Side-chain replacements in a minibinder against a Nitrospirota blue copper protein

The target is a blue (type 1) copper domain-containing protein from a Nitrospirota bacterium: MKWLMVLILFPTLVFAGETCPQVGGQCREACAPDEAAEKGEFLDCTEKQQCCIPREASKILSIVVLIDQFAFSPDVIRIKAGTEVVWKNKDSSGHTVSAEDGSFNSGTITQGGEFKMKFTRPGTYTYTCDMHSFMSGRVVVE

The starting design is a helical minibinder of 64 residues: QAFADMNEEERRQYLRGAMRAIRKARGDRRLQRRHIRFVLREMIKAGDRRFIRLFIRFVRENVL

A model of the two together, with the target as the first chain:
Amino acid sequence: MKWLMVLILFPTLVFAGETCPQVGGQCREACAPDEAAEKGEFLDCTEKQQCCIPREASKILSIVVLIDQFAFSPDVIRIKAGTEVVWKNKDSSGHTVSAEDGSFNSGTITQGGEFKMKFTRPGTYTYTCDMHSFMSGRVVVE
Amino acid sequence: QAFADMNEEERRQYLRGAMRAIRKARGDRRLQRRHIRFVLREMIKAGDRRFIRLFIRFVRENVL
């Protein structure tokens, strides 16, 4: 019985090549200047074709939070899991991005400096500046 | 950078930022008190009587 449960998947599971549309691309013999060729074999591309993805789709998704005038702007962001957040400090004062739950701490971000973090786990992450606790923000990861 | 280590212009920017955060916390008395307590403590550590006086006036006028 256990073996037969696996076998019922064989006839209905076309083995898992990706199609080019599944990764956001189109099959072409030559990619446009604003596209990049995605590596791998795609079930729907011919041997003469490549899977061409818009360059924006091949980039890491990121969002910027400014640290300016003793505030995080925007102070609340909603992102998908896998998004990179970049904090950029425009104040002359140093600031930190410090999670209330202790899961991350940027250390001091000096003027013009940055702190980057990729959020992979869904949840709500409240953070403050260690030196200026009235400065707070929140990352909602969906 | 702690308030005690700030120059005059940085202290003004700090005060403006603190006042914005306290106004934004309107309706959340616990959060407002937490912010006020923190800011007063930092200003007292620096011994900056001018900024302490300005901040107390702000709290009286805006937090009730």
């Amino acid at each position: 019985m256990k073996w037969l449960m696996v076998l019922i998947l064989f006839p209905t599971l076309v083995f898992a090549g990706e199609t080019c549309p599944q990764v956001g691309g189109q099959c072409r013999e030559a990619c446009a200047p604003d596209e990049a060729a995605e590596k791998g074999e795609f079930l729907d591309c011919t041997e003469k074709q490549q899977c061409c993805i818009p360059r924006e789709a091949s980039k890491i998704l990121s969002i910027v939070v400014l640290i300016d005038q003793f505030a995080f702007s925007p102070d609340v962001i909603r992102i998908k899991a896998g998004t990179e957040v970049v904090w950029k400090n425009k104040d002359s004062s140093g600031h930190t991005v410090s999670a209330e739950d202790g899961s991350f701490n940027s250390g001091t971000i000096t003027q013009g400096g940055e702190f980057k973090m990729k959020f992979t786990r869904p949840g709500t992450y409240t953070y403050t500046c260690d030196m200026h606790s009235f400065m707070s923000g929140r990352v909602v990861v969906e | 950078q702690a308030f005690a280590d700030m120059n005059e212009e940085e202290r003004r920017q700090y005060l403006r930022g603190a006042m914005r955060a306290i106004r934004k916390a309107r309706g959340d008395r616990r959060l407002q008190r937490r912010h006020i307590r923190f800011v007063l403590r930092e200003m007292i550590k620096a011994g900056d009587r001018r900024f302490i006086r300005l901040f107390i006036r702000f709290v009286r006028e805006n937090v009730l």

The site is made mostly of target loops. It offers two aromatic side chains, Phe70 and Phe134, along with Met131, His132 and Ser133, and a set of polar partners in Gln69, Asp75, Ser92 and Ser93. The binder meets it with its N-terminal loop and first two helices. Below, residues numbered up to 64 are the binder's, and those from 69 upward are the target's.

All structures and binding changes here are computed predictions, not measurements. Each variant is built on and compared with the template, meaning the best design so far, which at first is the starting design.

1. The first variant has histidine in place of Tyr14, a helix 1 residue that lies against the target's Phe70, His132 and Phe134. Predicted affinity is much lower. No reliable bound arrangement emerges, so there are no new contacts to examine. Histidine keeps a ring, but a smaller and more polar one, which probably makes a poor partner for two phenylalanines.

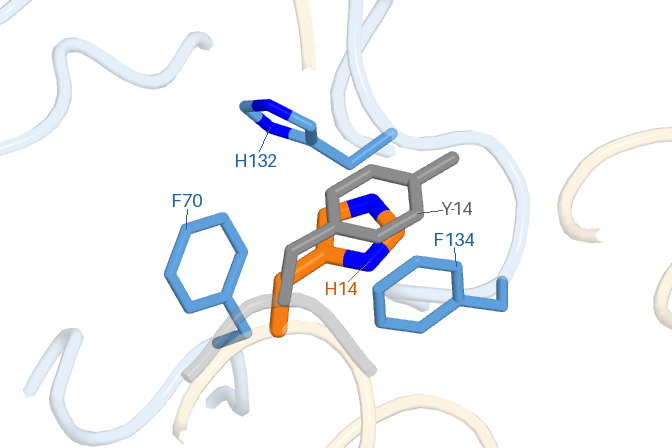
Histidine in place of Tyr14 near the target's Phe70, His132 and Phe134, with the old side chain in gray, the new one in orange and target residues in blue. The close-ups each come from a single predicted structure, whose polar contacts are dashed; the text goes by what most predictions agree on, which may be fewer bonds.

2. Two replacements go into the N-terminal loop: lysine in place of Gln1 and glutamine in place of Met6. Gln1 hydrogen-bonds to the target's Ser93 and, through its own backbone, to His132, while Met6 rests on Phe70. The pair is predicted to bind much worse, and its position on the target is uncertain. Lysine may fail to reproduce the amide's hydrogen bonding, or glutamine may be too polar for Phe70, but the two effects cannot be separated.

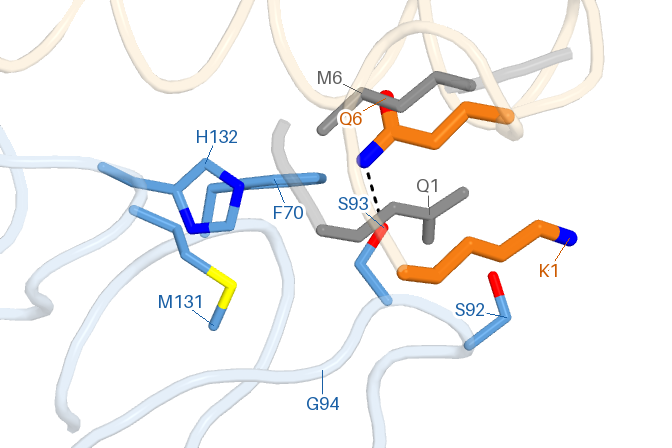
Lysine in place of Gln1 and glutamine in place of Met6, with target residues including Phe70, Ser93 and His132.

3. This variant puts tyrosine in place of Glu10, which hydrogen-bonds from helix 1 to the target's Ser92. Predicted affinity falls sharply, leaving no dependable model of the complex. A carboxylate is a good acceptor for a serine hydroxyl, and a bulky, rigid ring probably cannot present its own hydroxyl in the same spot.

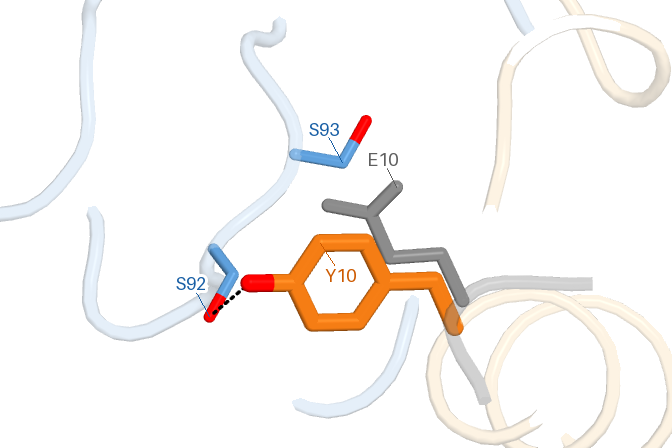
Tyrosine in place of Glu10, beside the target's Ser92 and Ser93.

4. Here there is leucine in place of Met6, the loop residue on the target's Phe70, and histidine in place of Phe51, which sits in helix 3 without a stable target contact. The variant is predicted to bind better and becomes the template. Leu6 still rests on Phe70, His51 stays clear of the target, and the binder's Phe38 loses its contact with Ser133. Leucine might cover the ring with less flexibility than methionine, or His51 might help the binder's own fold. Neither is tested alone, so the gain belongs to the pair.

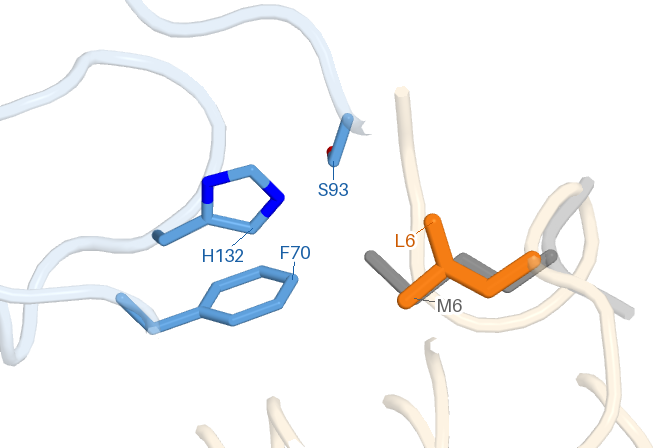
Leucine in place of Met6, with the target's Phe70, Ser93 and His132.

5. Next comes glutamate in place of Ala18, whose methyl group in helix 1 touches the target's Phe134. Predicted affinity is far lower, and the binder cannot be placed with confidence. The likely trouble is that a longer, charged side chain is forced into a snug nonpolar contact, where it has little room and must give up water.

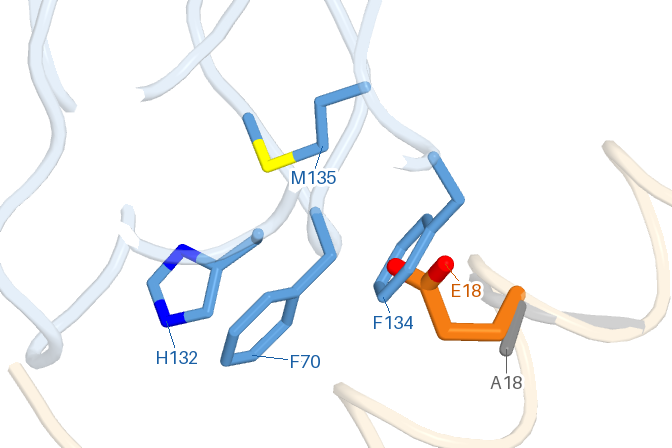
Glutamate in place of Ala18, overlaid on the template's pose near the target's Phe70, His132, Phe134 and Met135.

6. The replacement is tyrosine in place of Val39, a helix 2 residue that also contacts the target's Phe134. This variant is predicted to bind far worse, with no trustworthy pose. An aromatic partner can suit phenylalanine, but Ala18, Ala21, His35 and Phe38 already surround this one, and tyrosine is probably too large for the space left.

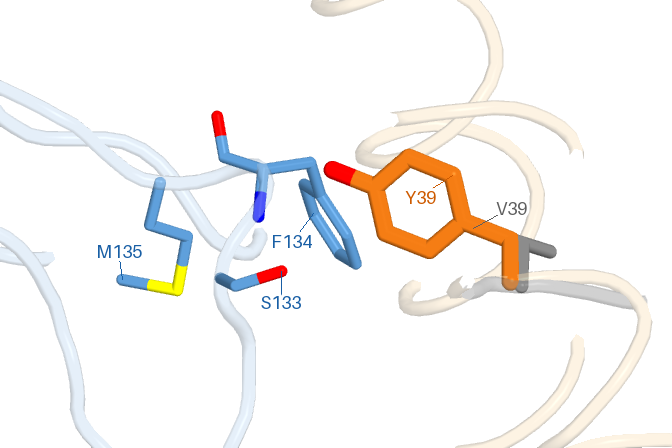
Tyrosine in place of Val39, overlaid on the template's pose beside the target's Ser133, Phe134 and Met135.

7. This one combines methionine in place of Arg20 with threonine in place of Val39. Arg20 hydrogen-bonds from helix 1 to the backbone of the target's Gln69, and Val39 lies against Phe134. The result is a much lower predicted affinity. Met20 makes no lasting contact, and Thr39 only grazes Phe134. Methionine has no side-chain donor for the backbone, and threonine trades one of valine's methyls for a hydroxyl, so either or both could be responsible.

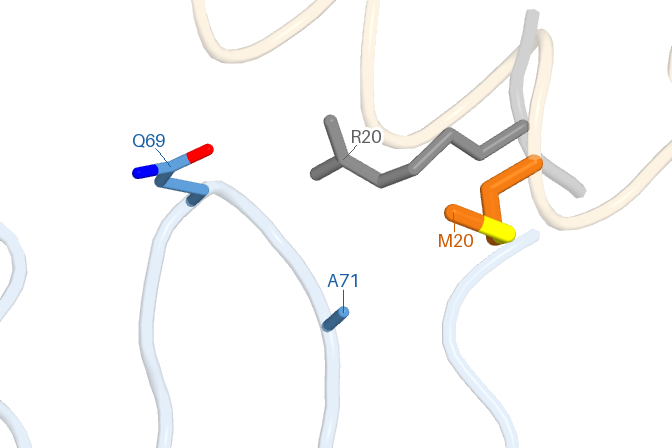
Methionine in place of Arg20, near the target's Gln69 and Ala71.

8. The variant has phenylalanine in place of Tyr14, removing only the hydroxyl from the ring that meets the target's Phe70, His132 and Phe134. Predicted affinity is higher, and Phe14 joins Leu6 and His51 in the template. The new ring touches the same three residues. A plausible reading is that the hydroxyl, which has no evident hydrogen-bond partner on the target, is costly to bury in these largely nonpolar surroundings.

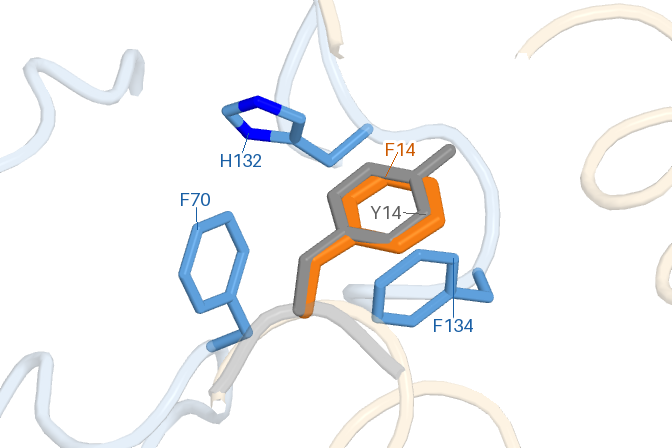
Phenylalanine in place of Tyr14, among the target's Phe70, His132 and Phe134.

9. Now there is leucine in place of Phe14, the residue bridging the target's Phe70, His132 and Phe134. It is predicted to bind worse. Leu14 keeps both phenylalanine contacts but no longer reaches His132. Being hydrophobic seems to meet only part of the need here, with the length and flat face of a ring supplying the rest.

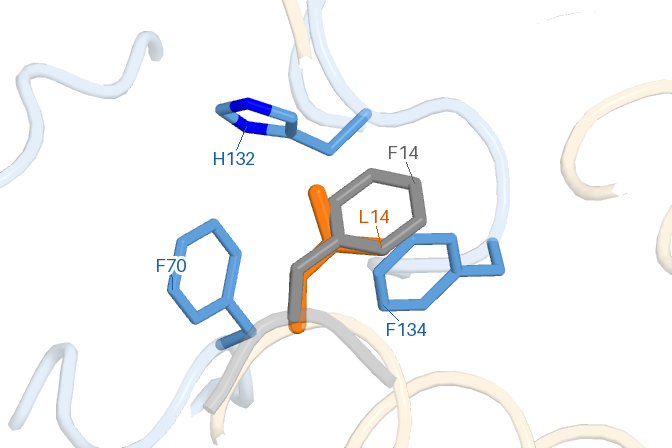
Leucine in place of Phe14, with the target's Phe70, His132 and Phe134.

10. Helix 2 receives tyrosine in place of Phe38 and alanine in place of Val39. In the template, Phe38 lies against the target's His132 and Phe134, while Val39 just brushes Phe134. Predicted affinity is much lower. Tyr38 keeps both contacts and adds a hydrogen bond to the backbone of Met131, whereas Ala39 loses touch with the target. The shorter side chain may leave a gap, or the hydroxyl may cost more to bury than it returns. Either way, an extra hydrogen bond does not guarantee a better prediction.

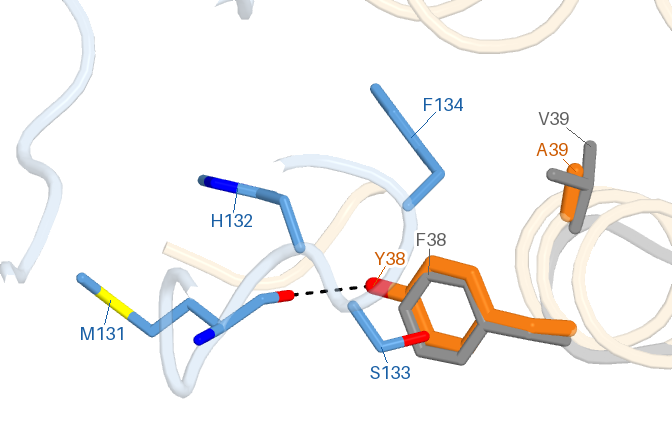
Tyrosine in place of Phe38 and alanine in place of Val39, with the target's Met131, His132, Ser133 and Phe134.

11. This variant carries leucine in place of Glu8 and glutamate in place of Arg12, two helix 1 positions without stable target contacts. Predicted affinity is essentially unchanged, and the template is kept. Neither new side chain engages the target, which probably explains why even a charge reversal is tolerated.

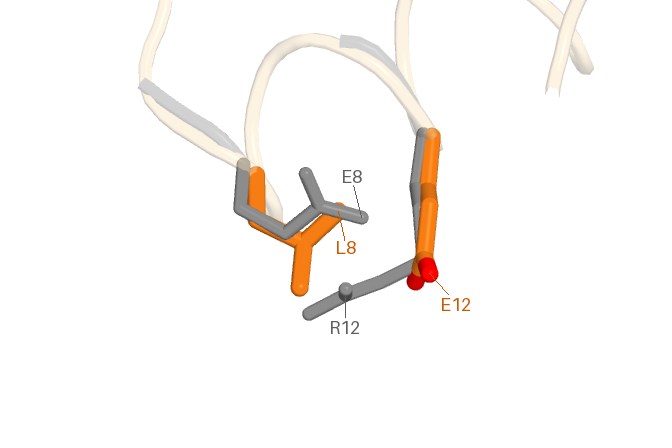
Leucine in place of Glu8 and glutamate in place of Arg12, with no target residue near enough to show.

12. The next has leucine in place of Arg33, a helix 2 residue with no consistent partner on the target. It is predicted to bind about as well as the template and is not carried forward. Leu33 also makes no steady contact, so its hydrophobic surface apparently has nothing on the target to cover.

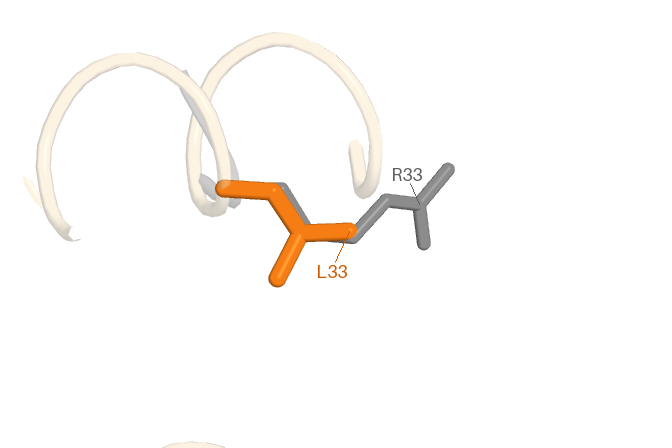
Leucine in place of Arg33, with no target residue close enough to draw.

13. Back in helix 1, the variant has glutamate in place of Ala21, which touches the target's Phe134. Predicted affinity is lower. Glu21 still contacts the ring, though it presumably brings an unwelcome charge along. The penalty is milder than for glutamate at position 18, perhaps because position 21 gives the carboxylate more access to water.

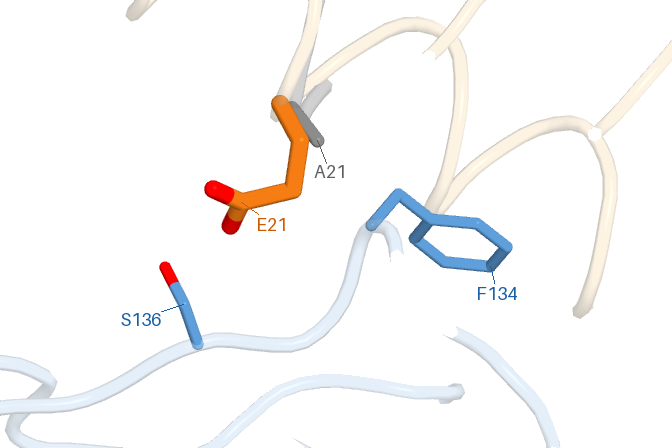
Glutamate in place of Ala21, next to the target's Phe134 and Ser136.

14. Here we have glutamine in place of Glu10, the partner of the target's Ser92, and tyrosine in place of Phe14, which contacts Phe70, His132 and Phe134. The combination is predicted to bind worse. Gln10 retains the hydrogen bond and Tyr14 all three contacts. Variant 8 suggests that the restored hydroxyl accounts for at least some of the loss, leaving the effect of glutamine unresolved.

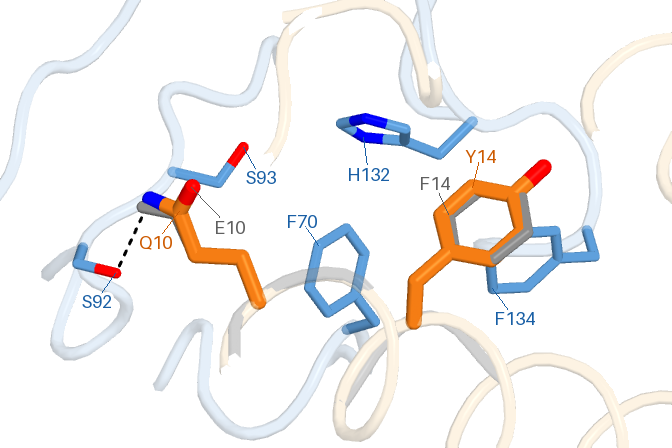
Tyrosine in place of Phe14 and glutamine in place of Glu10, with the target's Phe70, Ser92, Ser93, His132 and Phe134.

15. This variant has glutamine in place of Met19, a helix 1 residue with no regular target contact. Predicted affinity is higher, so Gln19 enters the template. It makes no steady contact either, although the binder's Phe38 regains its contact with the target's Ser133. A small shift in how the helices sit is possible, but the contacts do not really explain the gain.

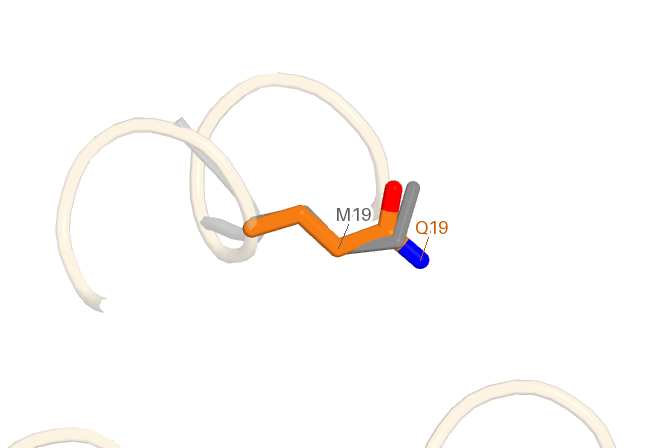
Glutamine in place of Met19, with no target residue within drawing range.

16. The replacements are isoleucine in place of Leu6, which rests on the target's Phe70, and asparagine in place of Phe14, which spans Phe70, His132 and Phe134. The variant is predicted to bind much worse, and no convincing complex forms in the model. Small, polar asparagine is the likelier cause, given the other results at position 14, but isoleucine's different branching may also contribute.

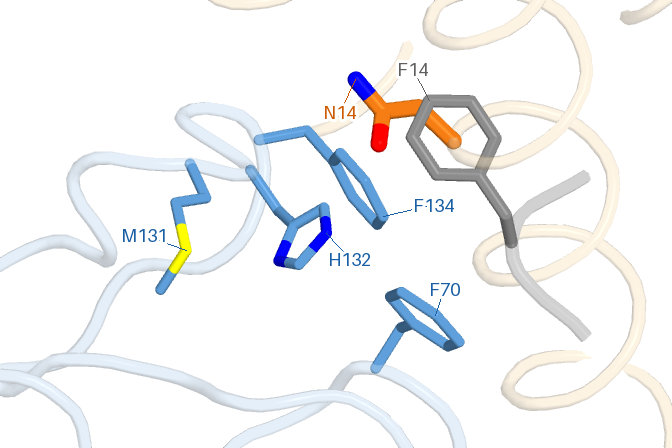
Asparagine in place of Phe14, near the target's Phe70, Met131, His132 and Phe134.

17. This time it is lysine in place of Phe14, changing only the ring that lies against the target's Phe70, His132 and Phe134. Predicted affinity drops steeply, and the binding pose is left in doubt. Lysine has a hydrocarbon stem, but it probably cannot fill the ring's space, and its charge would be expensive to bury.

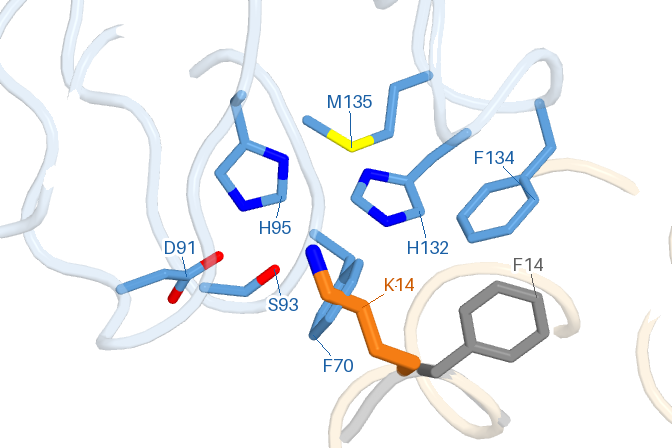
Lysine in place of Phe14, overlaid on the template's pose among target residues including Phe70, Asp91, His132 and Phe134.

18. The variant pairs aspartate in place of Leu6 with valine in place of Phe14. Both old residues touch the target's Phe70, and Phe14 also touches His132 and Phe134. It is predicted to bind far worse. Asp6 lets go of the target, and Val14 reaches only the two phenylalanines. Elsewhere, Glu10 switches from Ser92 to Ser93, Gln1 loses its backbone hydrogen bond to His132, and Val39 comes off Phe134. Removing nonpolar bulk at both positions seems to unsettle the wider interface, though the share of each is unknown.

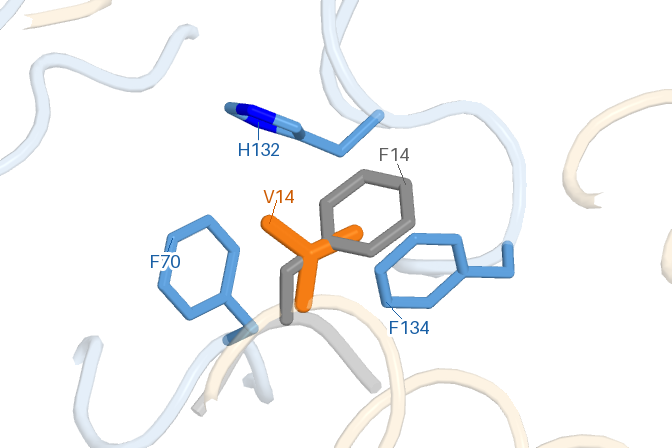
Valine in place of Phe14, with the target's Phe70, His132 and Phe134.

The best design overall is variant 15, which differs from the start by Leu6, Phe14, Gln19 and His51: QAFADLNEEERRQFLRGAQRAIRKARGDRRLQRRHIRFVLREMIKAGDRRHIRLFIRFVRENVL

Its predicted affinity is much higher than the starting design's, and its interface is modelled with confidence.

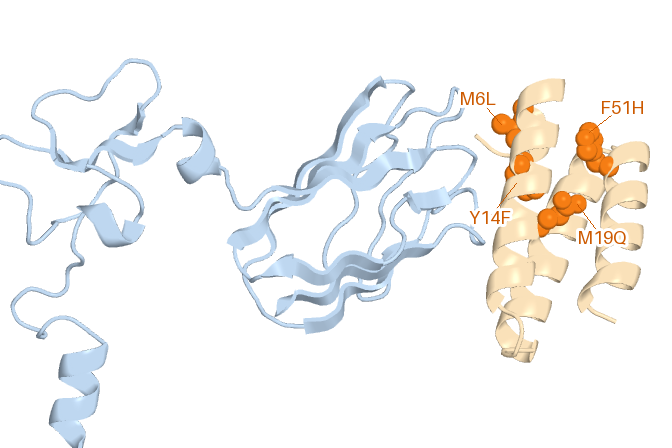
The whole final complex, with the target in pale blue, the binder in pale orange and the side chains that differ from the start as orange spheres.

For this target, the predictions favor close nonpolar cover for Phe70 and Phe134. Binder position 14 touches both, as well as His132, and does best with phenylalanine. Tyrosine and leucine are poorer there, and histidine and lysine much poorer. Around the target's Phe70, the favored design also has leucine at position 6 and glutamine at 13. Around Phe134, it has small alanines at 18 and 21, histidine at 35, phenylalanine at 38 and valine at 39.

The polar contacts worth preserving are Gln1 with the target's Ser93, Gly94 and His132, Glu10 with Ser92, and Arg20 with the Gln69 backbone, although positions 1 and 20 are only changed alongside others. Lys24 forms a salt bridge with Asp75 but, like Gln13 and His35, is never varied.

The predictions argue against charge at positions 14, 18 and 21, and against a bulky tyrosine at 10 or 39. Polar residues at 6 and smaller or more polar ones at 39 also appear only in poorer variants, always with a second replacement. Away from the interface, positions 8, 12 and 33 tolerate the changes tried, while Gln19 shows that a residue need not touch the target to raise predicted affinity.